Scientist: The target is an RlpA-like protein double-psi beta-barrel domain-containing protein from Polyporaceae.

Its sequence is: MRYSATLLAAAFIATVEYAQALTVSGGDATVFDPSTGACGFFNTGDDFVVGIDFFSFSSVPIAGVSTTPHRSPLCGRQMVVSAPGDKTVTATIVDVCSGCRKGSVVLSPAAFDQIITSDVDLVEGISWTVV

The starting minibinder is: MTEEERKMKKFVKKVIKFLDKLEKKFPDNEHFRKKAKQFKRLLKIYGLEHTQEELLEILRYEVKFLLGDEEAERALDEEFA

Computed backbone of the complex, before any changes:
Amino acid sequence: MRYSATLLAAAFIATVEYAQALTVSGGDATVFDPSTGACGFFNTGDDFVVGIDFFSFSSVPIAGVSTTPHRSPLCGRQMVVSAPGDKTVTATIVDVCSGCRKGSVVLSPAAFDQIITSDVDLVEGISWTVV
Amino acid sequence: MTEEERKMKKFVKKVIKFLDKLEKKFPDNEHFRKKAKQFKRLLKIYGLEHTQEELLEILRYEVKFLLGDEEAERALDEEFA
């Protein structure tokens, strides 16, 4: 393979892949009580924070970093959760939701309150995009 | 109910019982207690939407956090191998 052209093509392909926002759909959102999460940050329910499903959390390789089960390149990144009724919230990824199915998240109370229209504890049919 | 669903329900119950055993063994680990409670709650809702392999990967993640890599692999091999 042409290394210069392959490098340009590989760099272009890799750049496109990294420039594409990670978008996941088809899940639900529930509330959780934050504390110290998988990313090692301490948070409270008043912070806008989110835990994502294990498979999404684990899907991004950690370049040049130990493969410890508690860290991800997604840690500290923000994401936008889109919910029915044109509701959105931006929250920081701080944790894994180990019981969540793929695409489901747990939101802090402060963040969850932004996507509800009534007094519910589960919102079905969300999507989210890492910014 | 299909045979695959029956097997998966049995497996989910086994995972929940294993989490219960770990909670009893480490009653002062507040972090694990919170994670296990959340995991069990969501398994009762979503457990059948996973494969056994997927649940084992998730479980391995949490057990490694609790016990460290070496002890986690031994405990999981003992229970699920």

Colleague: Every structure and effect here is computed rather than measured, with a structure prediction model judging each interface.

Scientist: Is the binder's L42T variant predicted to bind less well than the starting sequence?

Colleague: No, it is predicted to bind better. L42, in helix 2, rests against target G99. Threonine keeps that contact, reaches target C97 and hydrogen-bonds to the G99 backbone, which leucine's side chain cannot do. Binder Y46 and H50 also gain contacts, so the smaller residue may let the helix settle closer. This becomes the parent sequence.

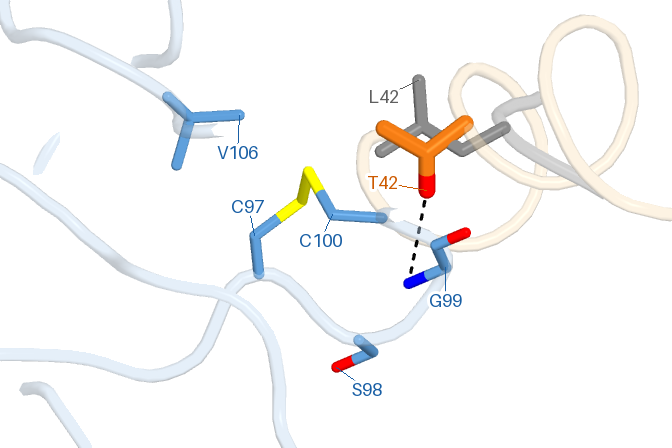
L42T beside target C97 through C100, with the old side chain gray, the new one orange and target residues blue. In every panel, a dashed line is a polar contact in that particular model; some don't hold up in repeat predictions, and the text doesn't count them.

Scientist: Does F39T strengthen predicted binding?

Colleague: No, it stays about the same, so the parent sequence stands. F39, in helix 2, covers target S98 and G99. Threonine reaches only S98, but binder L43 now meets G99, perhaps compensating.

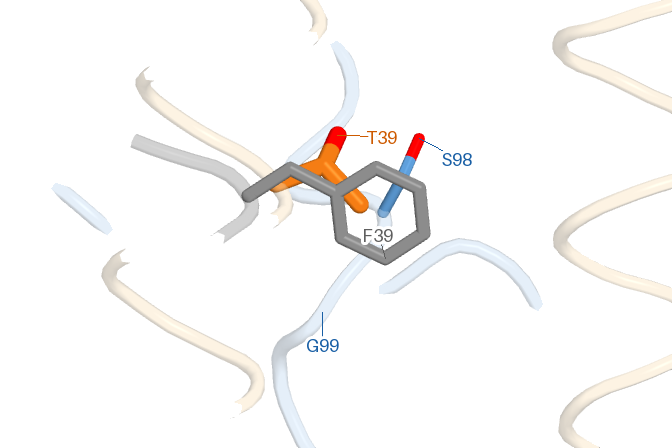
F39T beside target S98 and G99.

Scientist: Is modelled binding preserved, improved or reduced following Q38Y with F39S?

Colleague: Reduced. In helix 2, Q38 only grazes the target, whereas tyrosine lies against target F32 and D33 and hydrogen-bonds to the D33 backbone. Serine, however, gives up most of the packing on target S98 and G99, although binder L43 reaches G99. That loss may outweigh the gain, but this candidate cannot separate the mutations.

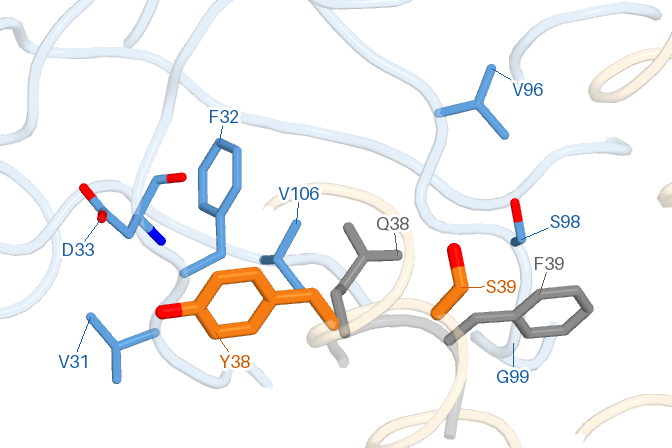
Q38Y and F39S near target F32, D33, S98 and G99.

Scientist: True or false: Y46I strengthens predicted binding.

Colleague: False; it gets weaker. Y46, in helix 2, hydrogen-bonds to target D28 and S104 and packs against C100, R101 and S104. Isoleucine touches target T30, C100 and S104 but has no hydroxyl for those bonds, and binder H50 loses its bond to target G99. Hydrophobic bulk alone seems insufficient here.

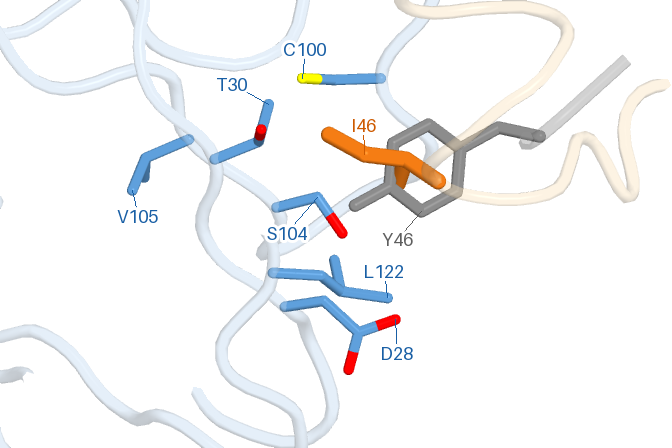
Y46I near target D28, T30, C100 and S104, with the old binder laid onto the new pose.

Scientist: Is the candidate with T42M and E53D expected to bind less well than the parent sequence?

Colleague: No, it is expected to bind better. Methionine gives up threonine's hydrogen bond, but its long, flexible side chain extends the packing from target C97 and G99 to S98 and C100. Position 53, in helix 3, has no lasting target contact with either residue. The broader packing is a plausible cause, though neither mutation is isolated. Both enter the parent sequence.

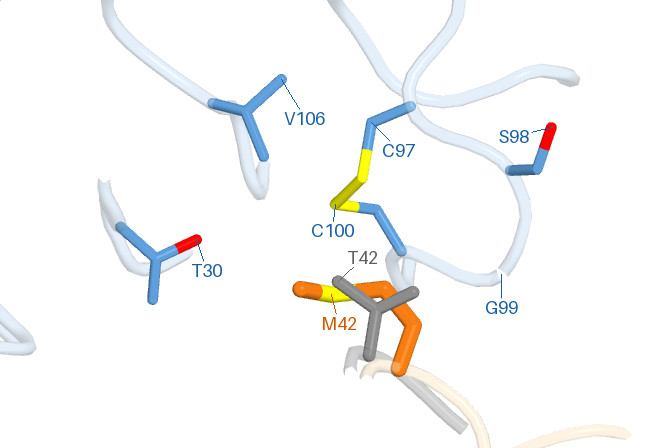
T42M beside target C97, S98, G99 and C100.

Scientist: Does H50Y strengthen modelled binding?

Colleague: No, it gets much weaker. H50, in the loop between helices 2 and 3, hydrogen-bonds to the backbone of target G99 and leans on R101. Tyrosine touches target F55 and G99 and bonds to the backbone from G99 through R101, while binder Y46 loses its packing against target S104. The contacts don't explain so large a drop; the bigger ring may fit poorly.

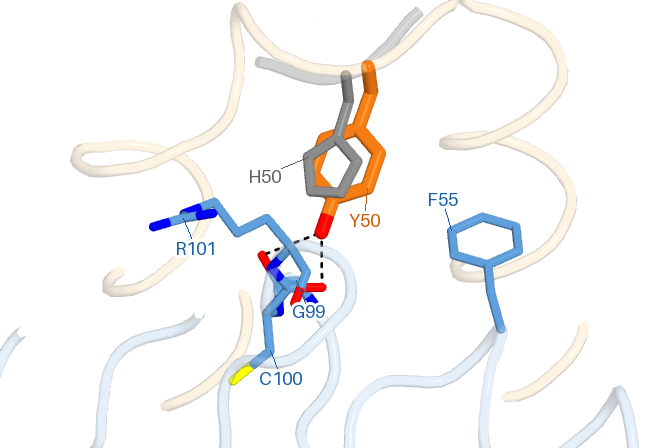
H50Y beside target F55, G99, C100 and R101.

Scientist: Is predicted binding preserved, improved or reduced following F39H?

Colleague: Reduced. The smaller, more polar ring keeps target S98 but loses G99, and binder Q38 loses its hydrogen bond to the S98 backbone. Unlike with threonine, binder L43 gains no contact with G99, which may account for the difference.

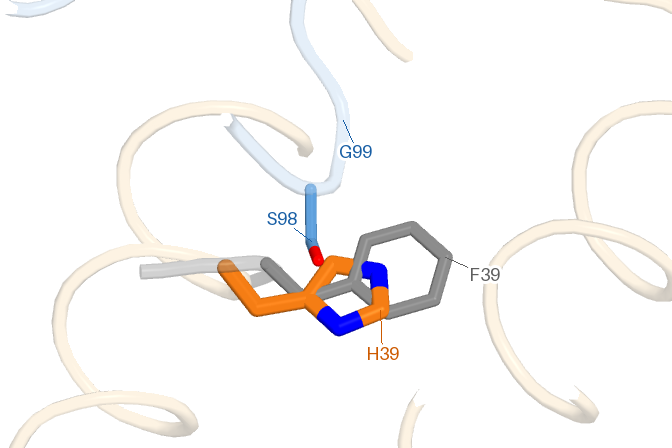
F39H beside target S98 and G99.

Scientist: True or false: F39A strengthens computed binding.

Colleague: False; it weakens. Alanine also holds on to target S98 and lets go of G99, with nothing gained elsewhere. Since threonine is tolerated, keeping this stretch covered may matter more than having an aromatic ring.

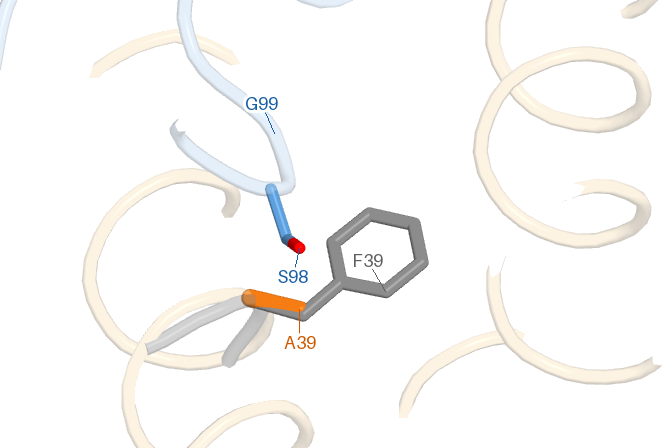
F39A beside target S98 and G99.

Scientist: Is the K64R variant predicted to bind less well than the parent sequence?

Colleague: No, about as well. K64, in helix 3, just brushes target P69, and arginine settles against it with the same positive charge. That contact apparently adds little, and lysine stays.

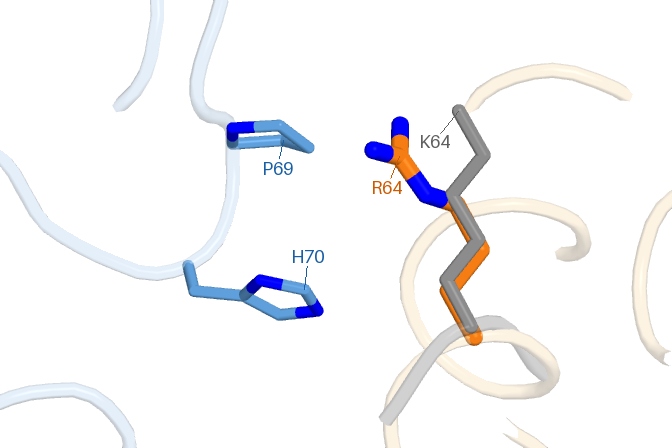
K64R near target P69 and H70.

Scientist: Does F65R strengthen modelled binding?

Colleague: Yes, it does. F65, in helix 3, sits against target H70, whereas arginine lies against target A38. Helix 2 adjusts too: binder H31 meets target T36, binder K34 packs against target D33, and binder K35 moves its hydrogen bond from the backbone of target V96 to that of T36. Some contact with target S98 is lost, so the benefit may come from engaging the loop around T36. R65 joins the parent sequence.

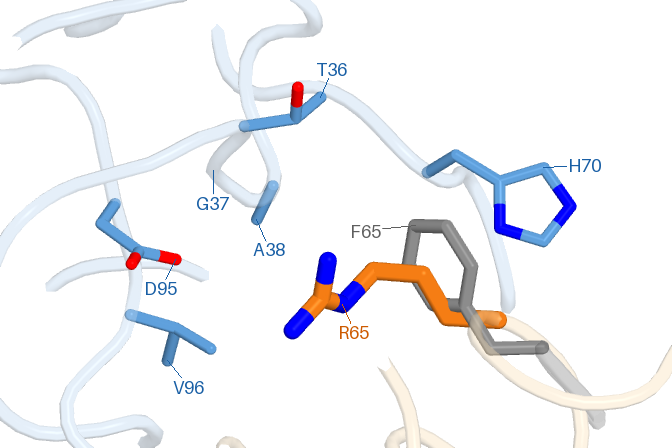
F65R near target T36, A38, H70 and D95.

Scientist: With R65 in place, is predicted binding preserved, improved or reduced following H50Y?

Colleague: Greatly reduced. Tyrosine keeps histidine's bond to the target G99 backbone, adds another to C100 and packs against F55 and G99. Again, the contacts don't account for the loss: a residue can touch more of the target without improving the design.

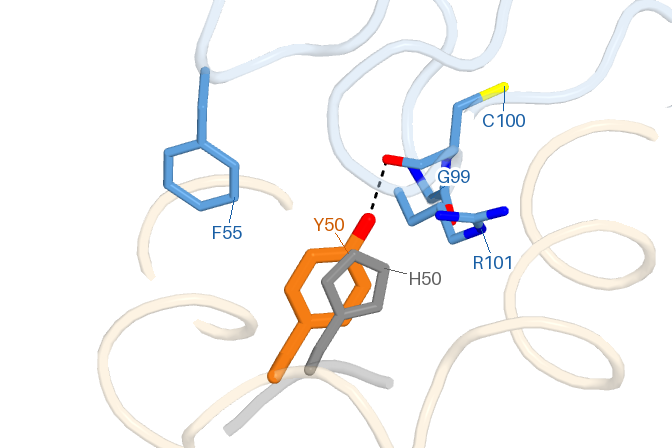
H50Y with target F55 and G99 through R101.

Scientist: True or false: Y46S together with H50Y strengthens predicted binding.

Colleague: False; it gets weaker. Serine bonds to the backbone of target G99 and R101 but gives up the ring's packing and the bond to target D28. Binder Y50 touches target F55 and bonds to the backbone of C100 instead of G99. The drop is milder than with H50Y alone, perhaps because a small residue at 46 leaves the new tyrosine room.

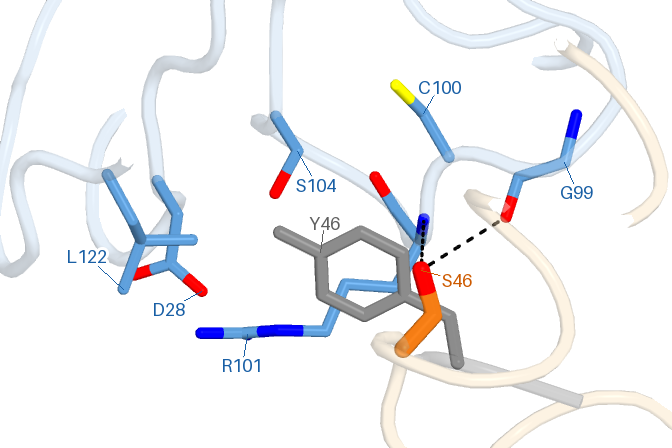
Y46S near target D28, G99, R101 and S104.

Scientist: Is the K35F variant expected to bind less well than the parent sequence?

Colleague: Yes, less well. K35, in helix 2, forms a salt bridge with target D95 and a hydrogen bond to the T36 backbone. Phenylalanine can make neither and only skims target S98, while binder H31 and K34 lose packing. This polar site seems to favor a positively charged hydrogen-bond donor.

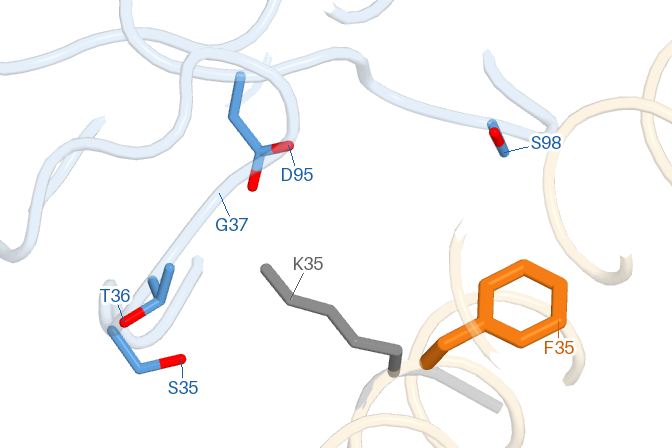
K35F near target T36, D95 and S98.

Scientist: Does combining K35F with H50Y strengthen computed binding?

Colleague: No, it gets much weaker, and the binder shifts on the target. F35 rests on target S98, without lysine's links to D95 and T36. Binder Y50 trades target G99 for F55 and K102, and binder E54 forms a salt bridge with K102. The new contacts apparently cannot replace the original anchors.

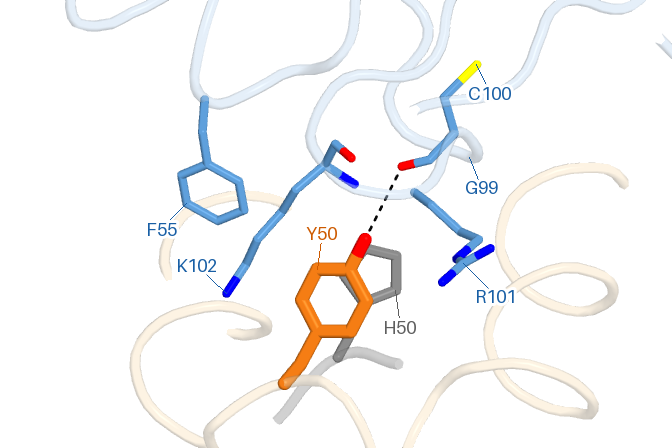
H50Y near target F55, G99, R101 and K102.

Scientist: Is modelled binding preserved, improved or reduced following H50D?

Colleague: Reduced. Aspartate loses the bond to the target G99 backbone and finds no stable partner, though binder R65 gains a salt bridge with target D95. With both a shorter acid and a larger ring faring worse, histidine's size and hydrogen bonding seem well matched to this spot.

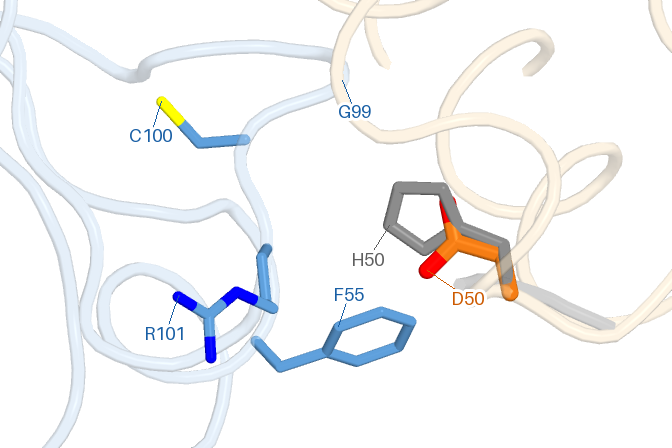
H50D near target F55, G99, C100 and R101.

Scientist: True or false: E57P strengthens predicted binding.

Colleague: False; it is essentially unchanged. E57, in helix 3, lies against target F54, which proline hardly reaches, while binder R65 gains a salt bridge with target D95. Proline often disrupts helices, yet it appears tolerated here. The parent sequence keeps E57.

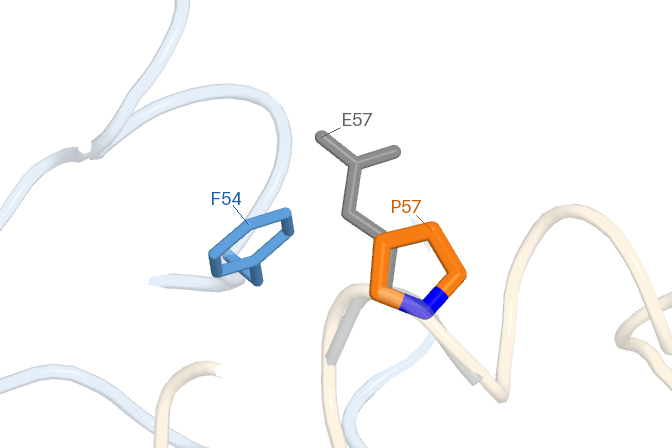
E57P beside target F54.

Scientist: Is the candidate with Q38R and H50Y predicted to bind less well than the parent sequence?

Colleague: Yes, far less well. Where glutamine grazes target F32, arginine packs against it, pairs with target D95 and bonds to the V96 backbone. Binder Y50 again adds target F55 and C100, while binder K34 loses packing on target D33 and binder R41 loses its bond to target V31. H50Y alone is similarly damaging, so the effect of Q38R remains unclear.

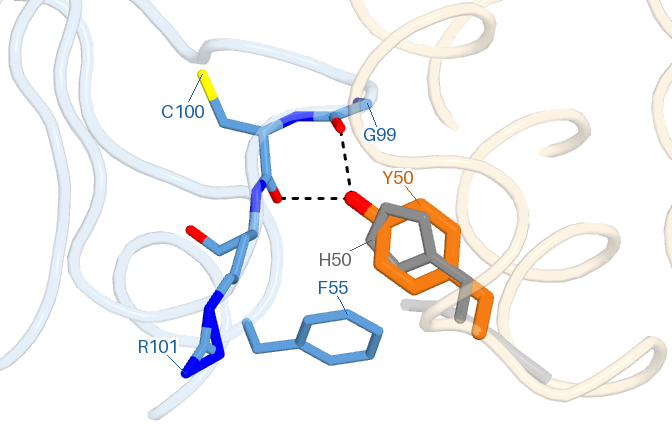
H50Y beside target F55, G99, C100 and R101.

Scientist: Does P27K strengthen modelled binding?

Colleague: No, it stays about the same. Position 27 lies in the loop before helix 2, where neither proline nor lysine makes lasting contact with the target. The mutation is not carried forward.

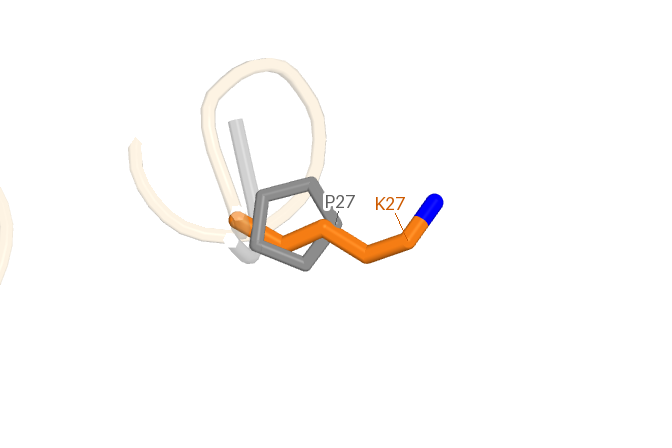
P27K, with no target residue close enough to be drawn.

Scientist: Which design comes out best overall?

Colleague: The one carrying L42M, E53D and F65R relative to the start. It is predicted to bind far better than the starting design, with a confidently modelled interface.

Its sequence is: MTEEERKMKKFVKKVIKFLDKLEKKFPDNEHFRKKAKQFKRMLKIYGLEHTQDELLEILRYEVKRLLGDEEAERALDEEFA

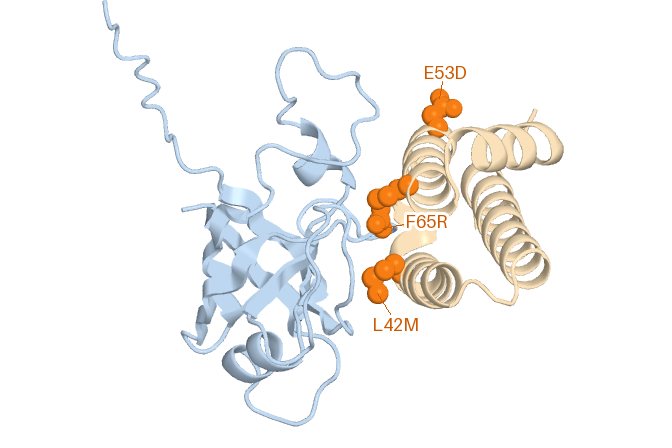
The whole final complex, with the target pale blue, the binder pale orange and side chains that differ from the start as orange spheres.

Scientist: What does this target want from a binder?

Colleague: The predictions favor close coverage of the target loop from C97 to R101. On the binder, that means methionine at 42, tried only alongside D53, with threonine also preferred to leucine. It also means phenylalanine or threonine at 39, a tyrosine at 46 that both packs and bonds to target D28, and histidine at 50 bonding to the target G99 backbone.

Nearby, they favor lysine at 35 to link target D95 and T36, and arginine over phenylalanine at 65, beside target A38. Binder I58 and Y61 supply hydrophobic packing around target F54, while binder K34, E49 and E62 make polar contacts with target D33, R101 and S98 respectively, though no mutation probes these positions.

The predictions argue against histidine or alanine at 39, phenylalanine at 35, isoleucine at 46, and aspartate or especially tyrosine at 50. The mutations tried at 27, 57 and 64 make little difference.